Engineer: The target is a PH domain-containing protein from Flavobacterium aquatile: MPFLVITKKKATKRKNKLKILTHSVQKMNGAIYKNEFWNHYGIGLDKTNKMLYFSTQSEEENSYEVINLKSIITCSVIKKQDNSNSITGLGLQLDFTDKSKPTVYLSFYERDKNIVLVNELDLIQRWSTTINEQLS

The starting design is a 75-residue minibinder: SNLSPAEQRKRERQIRRFKAFFRKLIRELREGSAPVASIRNQFAQAVDHAKDDGLADHPEVKALIEEVERLLAAQ

Folding the sequences together gives this model.
Amino acid sequence: MPFLVITKKKATKRKNKLKILTHSVQKMNGAIYKNEFWNHYGIGLDKTNKMLYFSTQSEEENSYEVINLKSIITCSVIKKQDNSNSITGLGLQLDFTDKSKPTVYLSFYERDKNIVLVNELDLIQRWSTTINEQLS
Amino acid sequence: SNLSPAEQRKRERQIRRFKAFFRKLIRELREGSAPVASIRNQFAQAVDHAKDDGLADHPEVKALIEEVERLLAAQ
Repeated sequence: MPFLVITKKKATKRKNKLKILTHSVQKMNGAIYKNEFWNHYGIGLDKTNKMLYFSTQSEEENSYEVINLKSIITCSVIKKQDNSNSITGLGLQLDFTDKSKPTVYLSFYERDKNIVLVNELDLIQRWSTTINEQLS
Repeated sequence: SNLSPAEQRKRERQIRRFKAFFRKLIRELREGSAPVASIRNQFAQAVDHAKDDGLADHPEVKALIEEVERLLAAQ
């Protein structure tokens, strides 16, 4: 019983994240090319408008930060490590062509929020490749 | 220990997170709901992180670690 309730809550949270993403993309007259959800994160790409959507908020606020990739010159994988080379954080750094704008950091993994690193290394490298393909 | 209130709250949150995580692995092992190789990898990482945070010797965390070890040995 409790285990079924936990599984149902995770499925509901994912459905809500997808619903919000779909609605946001449709409002911009775009289409979702790729999306993924893991832990409390969500990411989506609209290739038509070159818009990247990233959920940087708790499940309760379920909103997406929207990044116009036409304004981005560089996407880099940032691997944070401690003194023992243990990964403590993973994220994508997005640099604007306009150097007066602050860089954007999309966190994929933080050790103090997630006990273990599962597939976030593969995930972040795949999304780095996907995003960089949209940069000209 | 002479931790500040904020540090004590952070420690308590981490204890709860480790307990929940090891209970998840125990559940997966008992149900056969995840590949054993994946569970071994996740367990090794979690134990290392618990040691780094000074929580591997906490009685409740240690008990859960030992239960996972027992279940893995039975595989």

Where do they meet?

Analyst: Mainly along target residues R111 to L117, where a charged helical stretch runs into a hydrophobic loop. Binder helices 1 and 2 both contact this segment, and helix 1 also reaches target F3. All structures and outcomes here are computed predictions, so real binding may differ.

Engineer: The first trial is H49Y, in binder helix 2. The histidine rests against target R111 and hydrogen-bonds to the backbone of target I115. What happens?

Analyst: It ranks worse than the starting design, which remains the baseline. The variant has no reliable placement on the target. Losing the backbone bond may be costly in this setting.

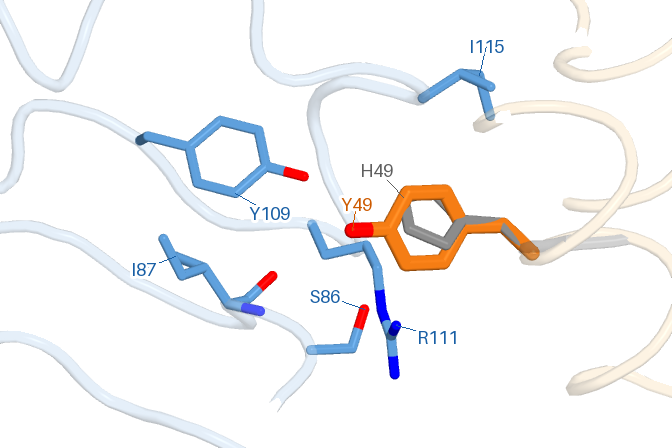
H49Y overlaid on the earlier pose, with the old side chain gray, the new one orange, and target residues including R111 and I115 blue. Each close-up shows one of several predicted models, with close polar atoms joined by dashes; the text follows the consensus of the predictions, so the two can differ.

Engineer: What about E31F+Q45F+H49G? Besides the histidine, it replaces E31 in helix 1, which grazes target F3, and Q45 in helix 2, which lies against target V116 and L117 and bonds to the latter's backbone.

Analyst: This ranks worse too, and its position is uncertain. Neither phenylalanine nor glycine can supply the side-chain hydrogen bonds to the target loop, a plausible cause, though no mutation is isolated.

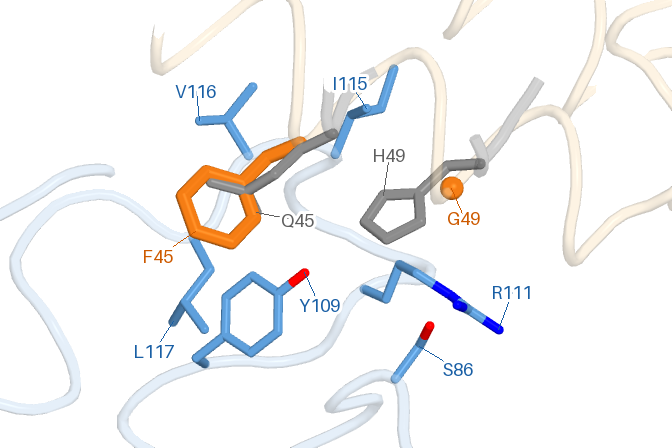
Q45F+H49G, with target residues including R111, I115, V116 and L117.

Engineer: Binder R17, in helix 1, hydrogen-bonds to the backbone of target D112. How does R17G do?

Analyst: Worse than the baseline, with no dependable pose. Glycine removes the bonding side chain and tends to loosen helices, and either could matter.

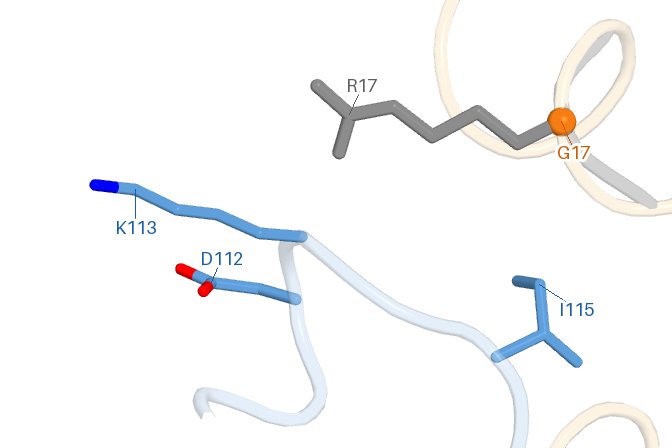
R17G overlaid on the earlier pose beside target D112, K113 and I115.

Engineer: And R17Y+E31I+H49R? That changes the residues bonding to the backbone at target D112 and I115, plus the one brushing target F3.

Analyst: The combination ranks worse. Its contacts cannot be trusted, but I suspect the replacements fail to reproduce the geometry of those backbone bonds.

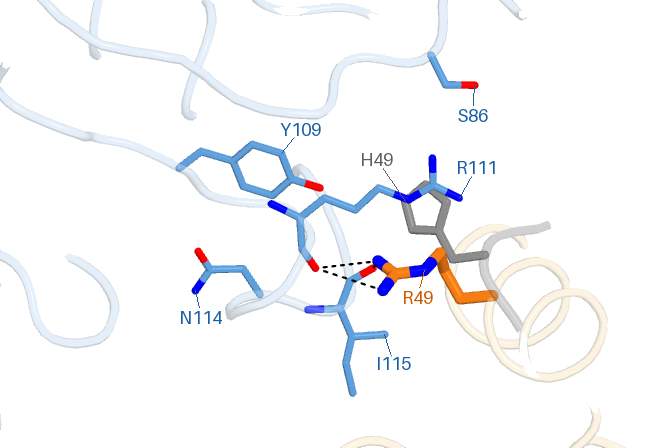
H49R, with target residues including R111, N114 and I115.

Engineer: Q14R alters a helix 1 glutamine that only skims target D112. What does that do?

Analyst: It ranks better and becomes the baseline. The new arginine also just skims D112, while binder R17 gains contact with target K113. Extra positive charge near the aspartate may help, although R14 shows no salt bridge in this design.

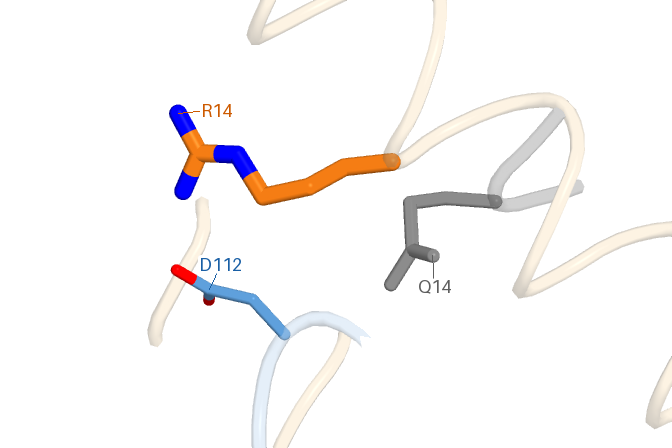
Q14R beside target D112.

Engineer: Binder F21, in helix 1, lies against target I115 and V116. How does F21K fare?

Analyst: It ranks far worse, and the binder cannot be placed with confidence. Trading an aromatic ring for a flexible, charged chain probably costs hydrophobic contact that this version of the interface relies on.

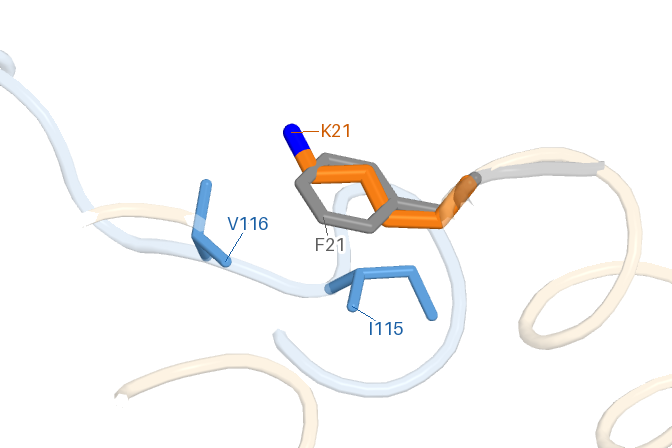
F21K overlaid on the earlier pose beside target I115 and V116.

Engineer: Then comes F21K+H49Y+D52S. Binder F21 and H49 flank target I115, while D52, in helix 2, forms a salt bridge with target R111 but sits near the like-charged target D82. What is the result?

Analyst: The trio ranks better and joins Q14R in the baseline. K21 lies against target I115 and V116, presumably using its hydrocarbon stem. Y49 contacts target R111 and I115 and hydrogen-bonds to D112, while S52 has no stable partner. Binder R17 gains contact with target I115, binder Q42 reaches target V118, and binder D53 loses a salt bridge to target R111.

F21K and H49Y each rank worse alone, so context matters. Removing the repulsion from target D82 may help, or the lysine and tyrosine may suit each other, but this trial cannot separate those ideas.

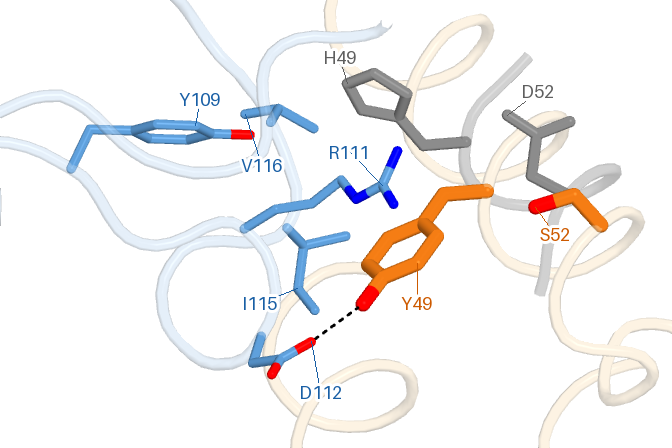
H49Y+D52S, with target Y109, R111, D112, I115 and V116.

Engineer: V61I is in helix 3, where the valine has no lasting contact with the target. Does it matter?

Analyst: The ranking is about the same, so the baseline keeps valine. Isoleucine finds no partner either, as seems reasonable for a conservative change away from the interface.

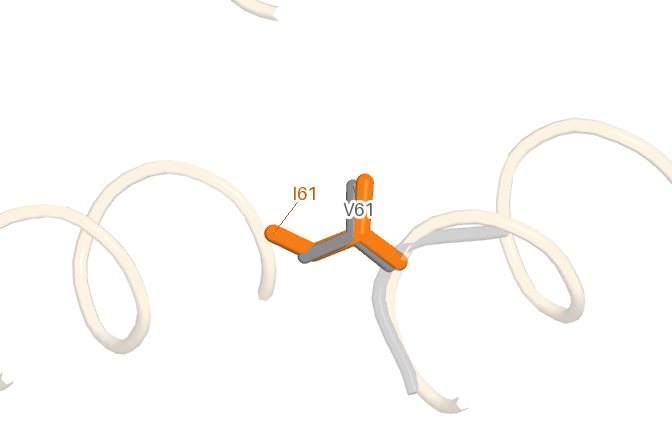
V61I, with the old binder overlaid on the new pose and no target residue near enough to draw.

Engineer: Binder D53, in helix 2, has no persistent target contact in this baseline. What about D53V?

Analyst: That ranks far better and is carried forward. The valine makes no steady contact itself, but binder R14 and R17 both gain salt bridges to target D112. Removing a negative charge may free those arginines or make the approach to D112 more favorable. Either way, the effect appears indirect.

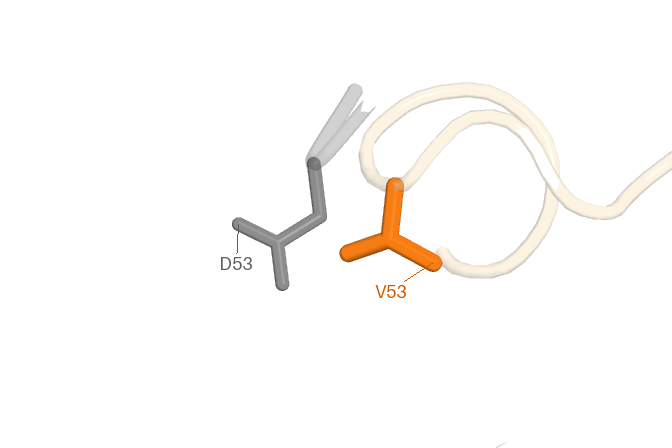
D53V, with no target residue near enough to draw.

Engineer: A46I replaces a helix 2 alanine that lightly touches target I115 and V116. How does it compare?

Analyst: Far worse, with no trustworthy pose. The likely problem is space: even beside hydrophobic residues, a bulky branched side chain can keep a loop from settling against a helix.

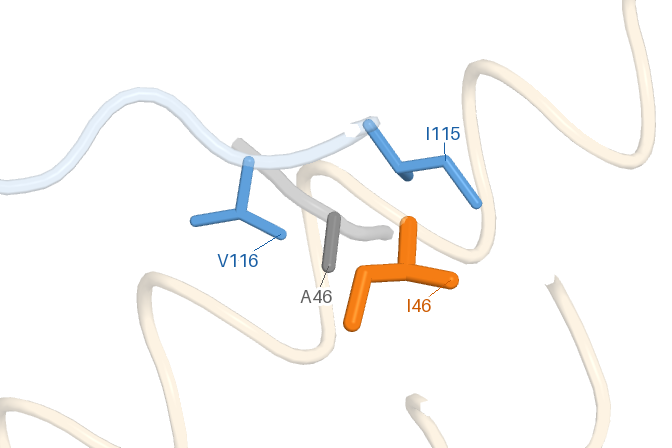
A46I beside target I115 and V116.

Engineer: And N41S, where the helix 2 asparagine grazes target L117?

Analyst: It ranks roughly level with the baseline and is not kept. Serine has no consistent target contact, suggesting that the original touch contributes little.

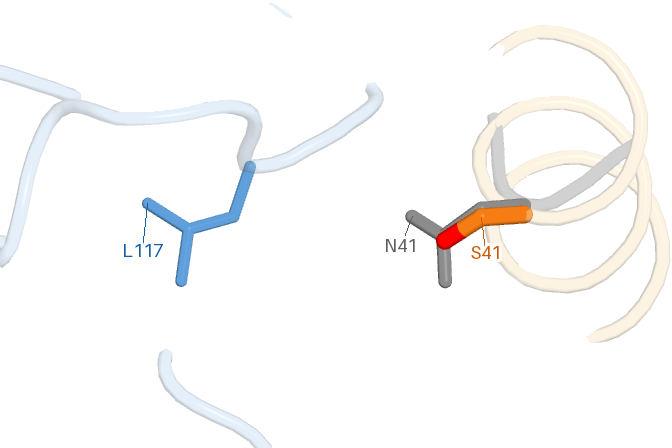
N41S beside target L117.

Engineer: Consider R17Q+K21L+Q45L. Binder R17 bonds to target D112 and contacts K113 and I115. Binder K21 covers target I115 and V116, and Q45 meets target V116 and the L117 backbone. What follows?

Analyst: The design ranks far worse, and its placement is unresolved. Leucines might seem suited to a hydrophobic loop, but the set gives up a salt bridge and a backbone hydrogen bond. Those losses may outweigh any added hydrophobic contact, though the blame cannot be divided.

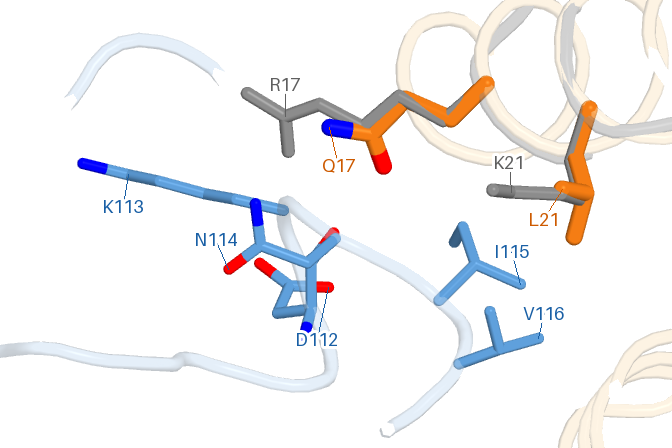
R17Q+K21L overlaid on the earlier pose beside target D112 through V116.

Engineer: Binder Y49 sits against target R111, D112 and I115, with a hydrogen bond to D112. What does Y49D do?

Analyst: It ranks far worse and yields no convincing complex. Aspartate removes the broad ring and would put negative charge near target D112, both probably unfavorable.

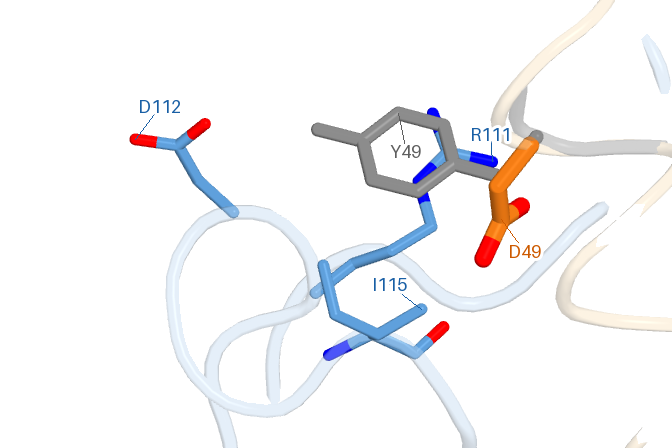
Y49D overlaid on the earlier pose beside target R111, D112 and I115.

Engineer: R17P+R27I+Y49E changes the arginine and tyrosine bonded to target D112, along with R27 in helix 1, which now leans on target I6. Where does it rank?

Analyst: Far worse than the baseline, without a pose firm enough to read. Proline may disrupt helix 1, and glutamate may repel target D112. The separate effect of R27I is unknown.

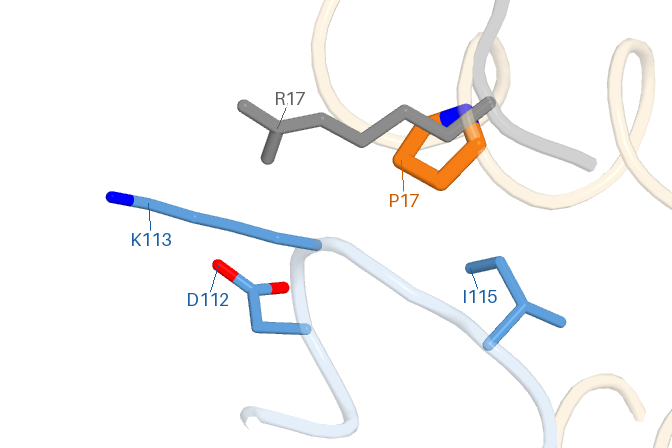
R17P overlaid on the earlier pose beside target D112, K113 and I115.

Engineer: How about K21L+N41L+Y49K? The lysine contacts target I115 and V116, the asparagine brushes target L117, and the tyrosine spans target R111, D112 and I115.

Analyst: This also ranks far worse, leaving the binding arrangement uncertain. Lysine at binder position 49 lacks the ring and could be repelled by target R111, but either leucine might contribute as well.

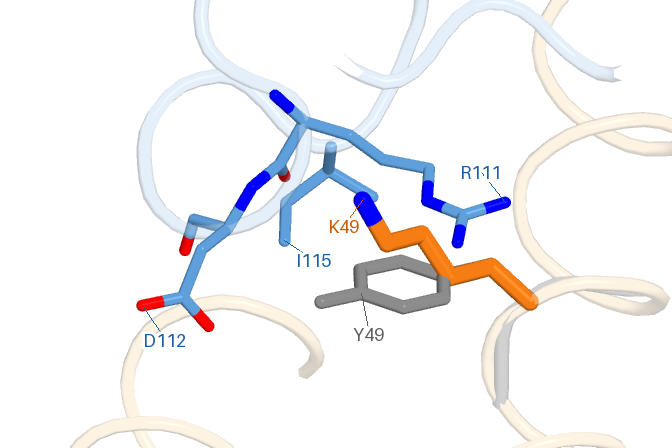
Y49K overlaid on the earlier pose beside target R111, D112 and I115.

Engineer: R14Q+K21H+Y49H replaces that same lysine and tyrosine, plus an arginine salt-bridged to target D112. What is predicted?

Analyst: A far worse ranking. H21 still contacts target I115 and V116, and H49 meets target R111 and I115, bonding to the I115 backbone. However, Q14 has no stable contact, and binder R17 also loses its salt bridge to target D112. Since the loop contacts survive, the reduced engagement of D112 is the likeliest explanation.

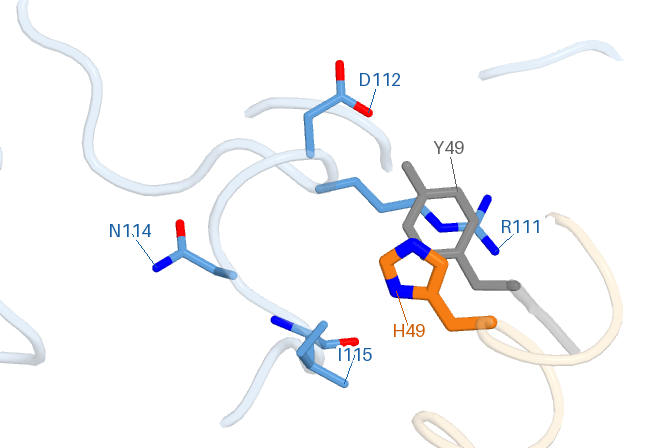
Y49H, with target R111, D112, N114 and I115.

Engineer: What about Q45L alone? The glutamine lies along target V116 and L117 and hydrogen-bonds to the L117 backbone.

Analyst: It ranks worse. The binder adopts a different pose, with L45 against target L21, Y53 and Y64. Glutamine's directional bond probably helps fix the binder on the loop, whereas leucine can settle on another hydrophobic patch.

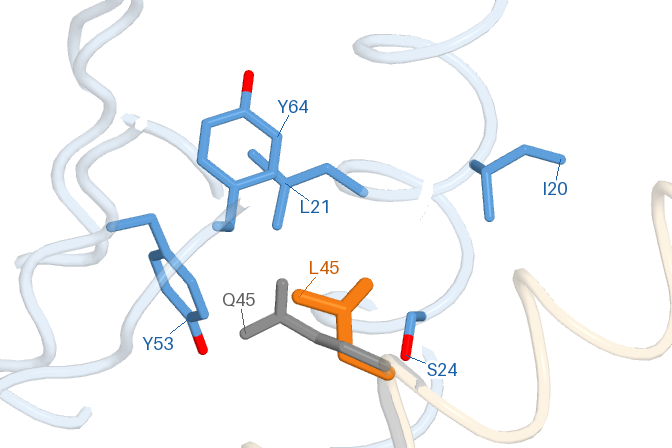
Q45L, with the old binder overlaid on the new pose beside target residues including L21, Y53 and Y64.

Engineer: And R14G, at the helix 1 arginine that pairs with target D112?

Analyst: The variant ranks far worse and has no well-defined position on the target. Losing the salt bridge is a likely cause, perhaps compounded by glycine's flexibility.

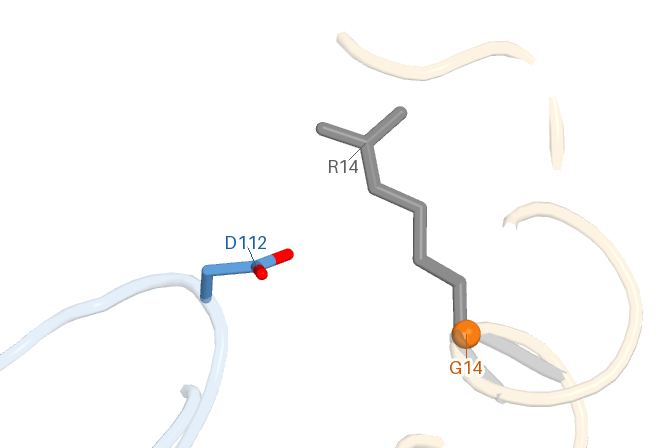
R14G overlaid on the earlier pose beside target D112.

Engineer: Which design comes out best overall?

Analyst: The one carrying Q14R+F21K+H49Y+D52S+D53V, which ranks far better than the start and has a confidently predicted interface. Its sequence is: SNLSPAEQRKRERRIRRFKAKFRKLIRELREGSAPVASIRNQFAQAVDYAKSVGLADHPEVKALIEEVERLLAAQ

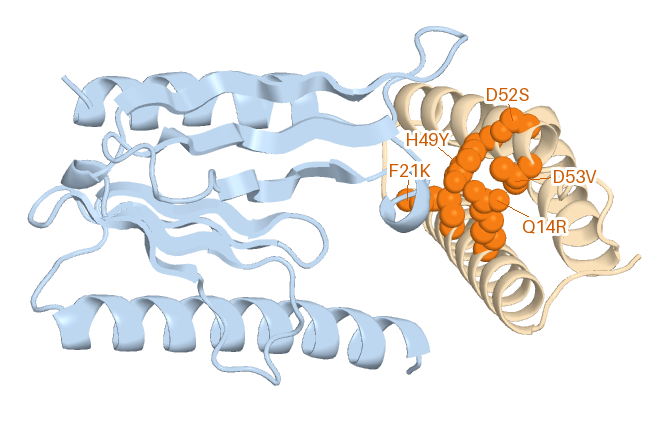
The whole final complex, with the target pale blue, the binder pale orange, and side chains that differ from the start as orange spheres.

Engineer: So what does this target want from a binder?

Analyst: The predictions favor positive charge and hydrogen bonding around target D112, supplied by arginines at binder positions 14 and 17 and tyrosine at 49. They also favor neutral residues at 52 and 53, though only D53V is tested alone.

Along the target's I115 to V118 loop, they favor close contact from binder F18, K21, Q42 and Q45, with Q45 bonding to the backbone and a small residue at 46 leaving room. K21 and Y49 are supported only as a set with S52. At the edge, binder R27 and E31 meet target I6 and F3, but their individual value is untested, as is that of F18 and Q42.

The predictions argue against glycine at binder positions 14 and 17, leucine at 45, added bulk at 46 and negative charge at 49. The modest changes at 41 and 61 make little difference.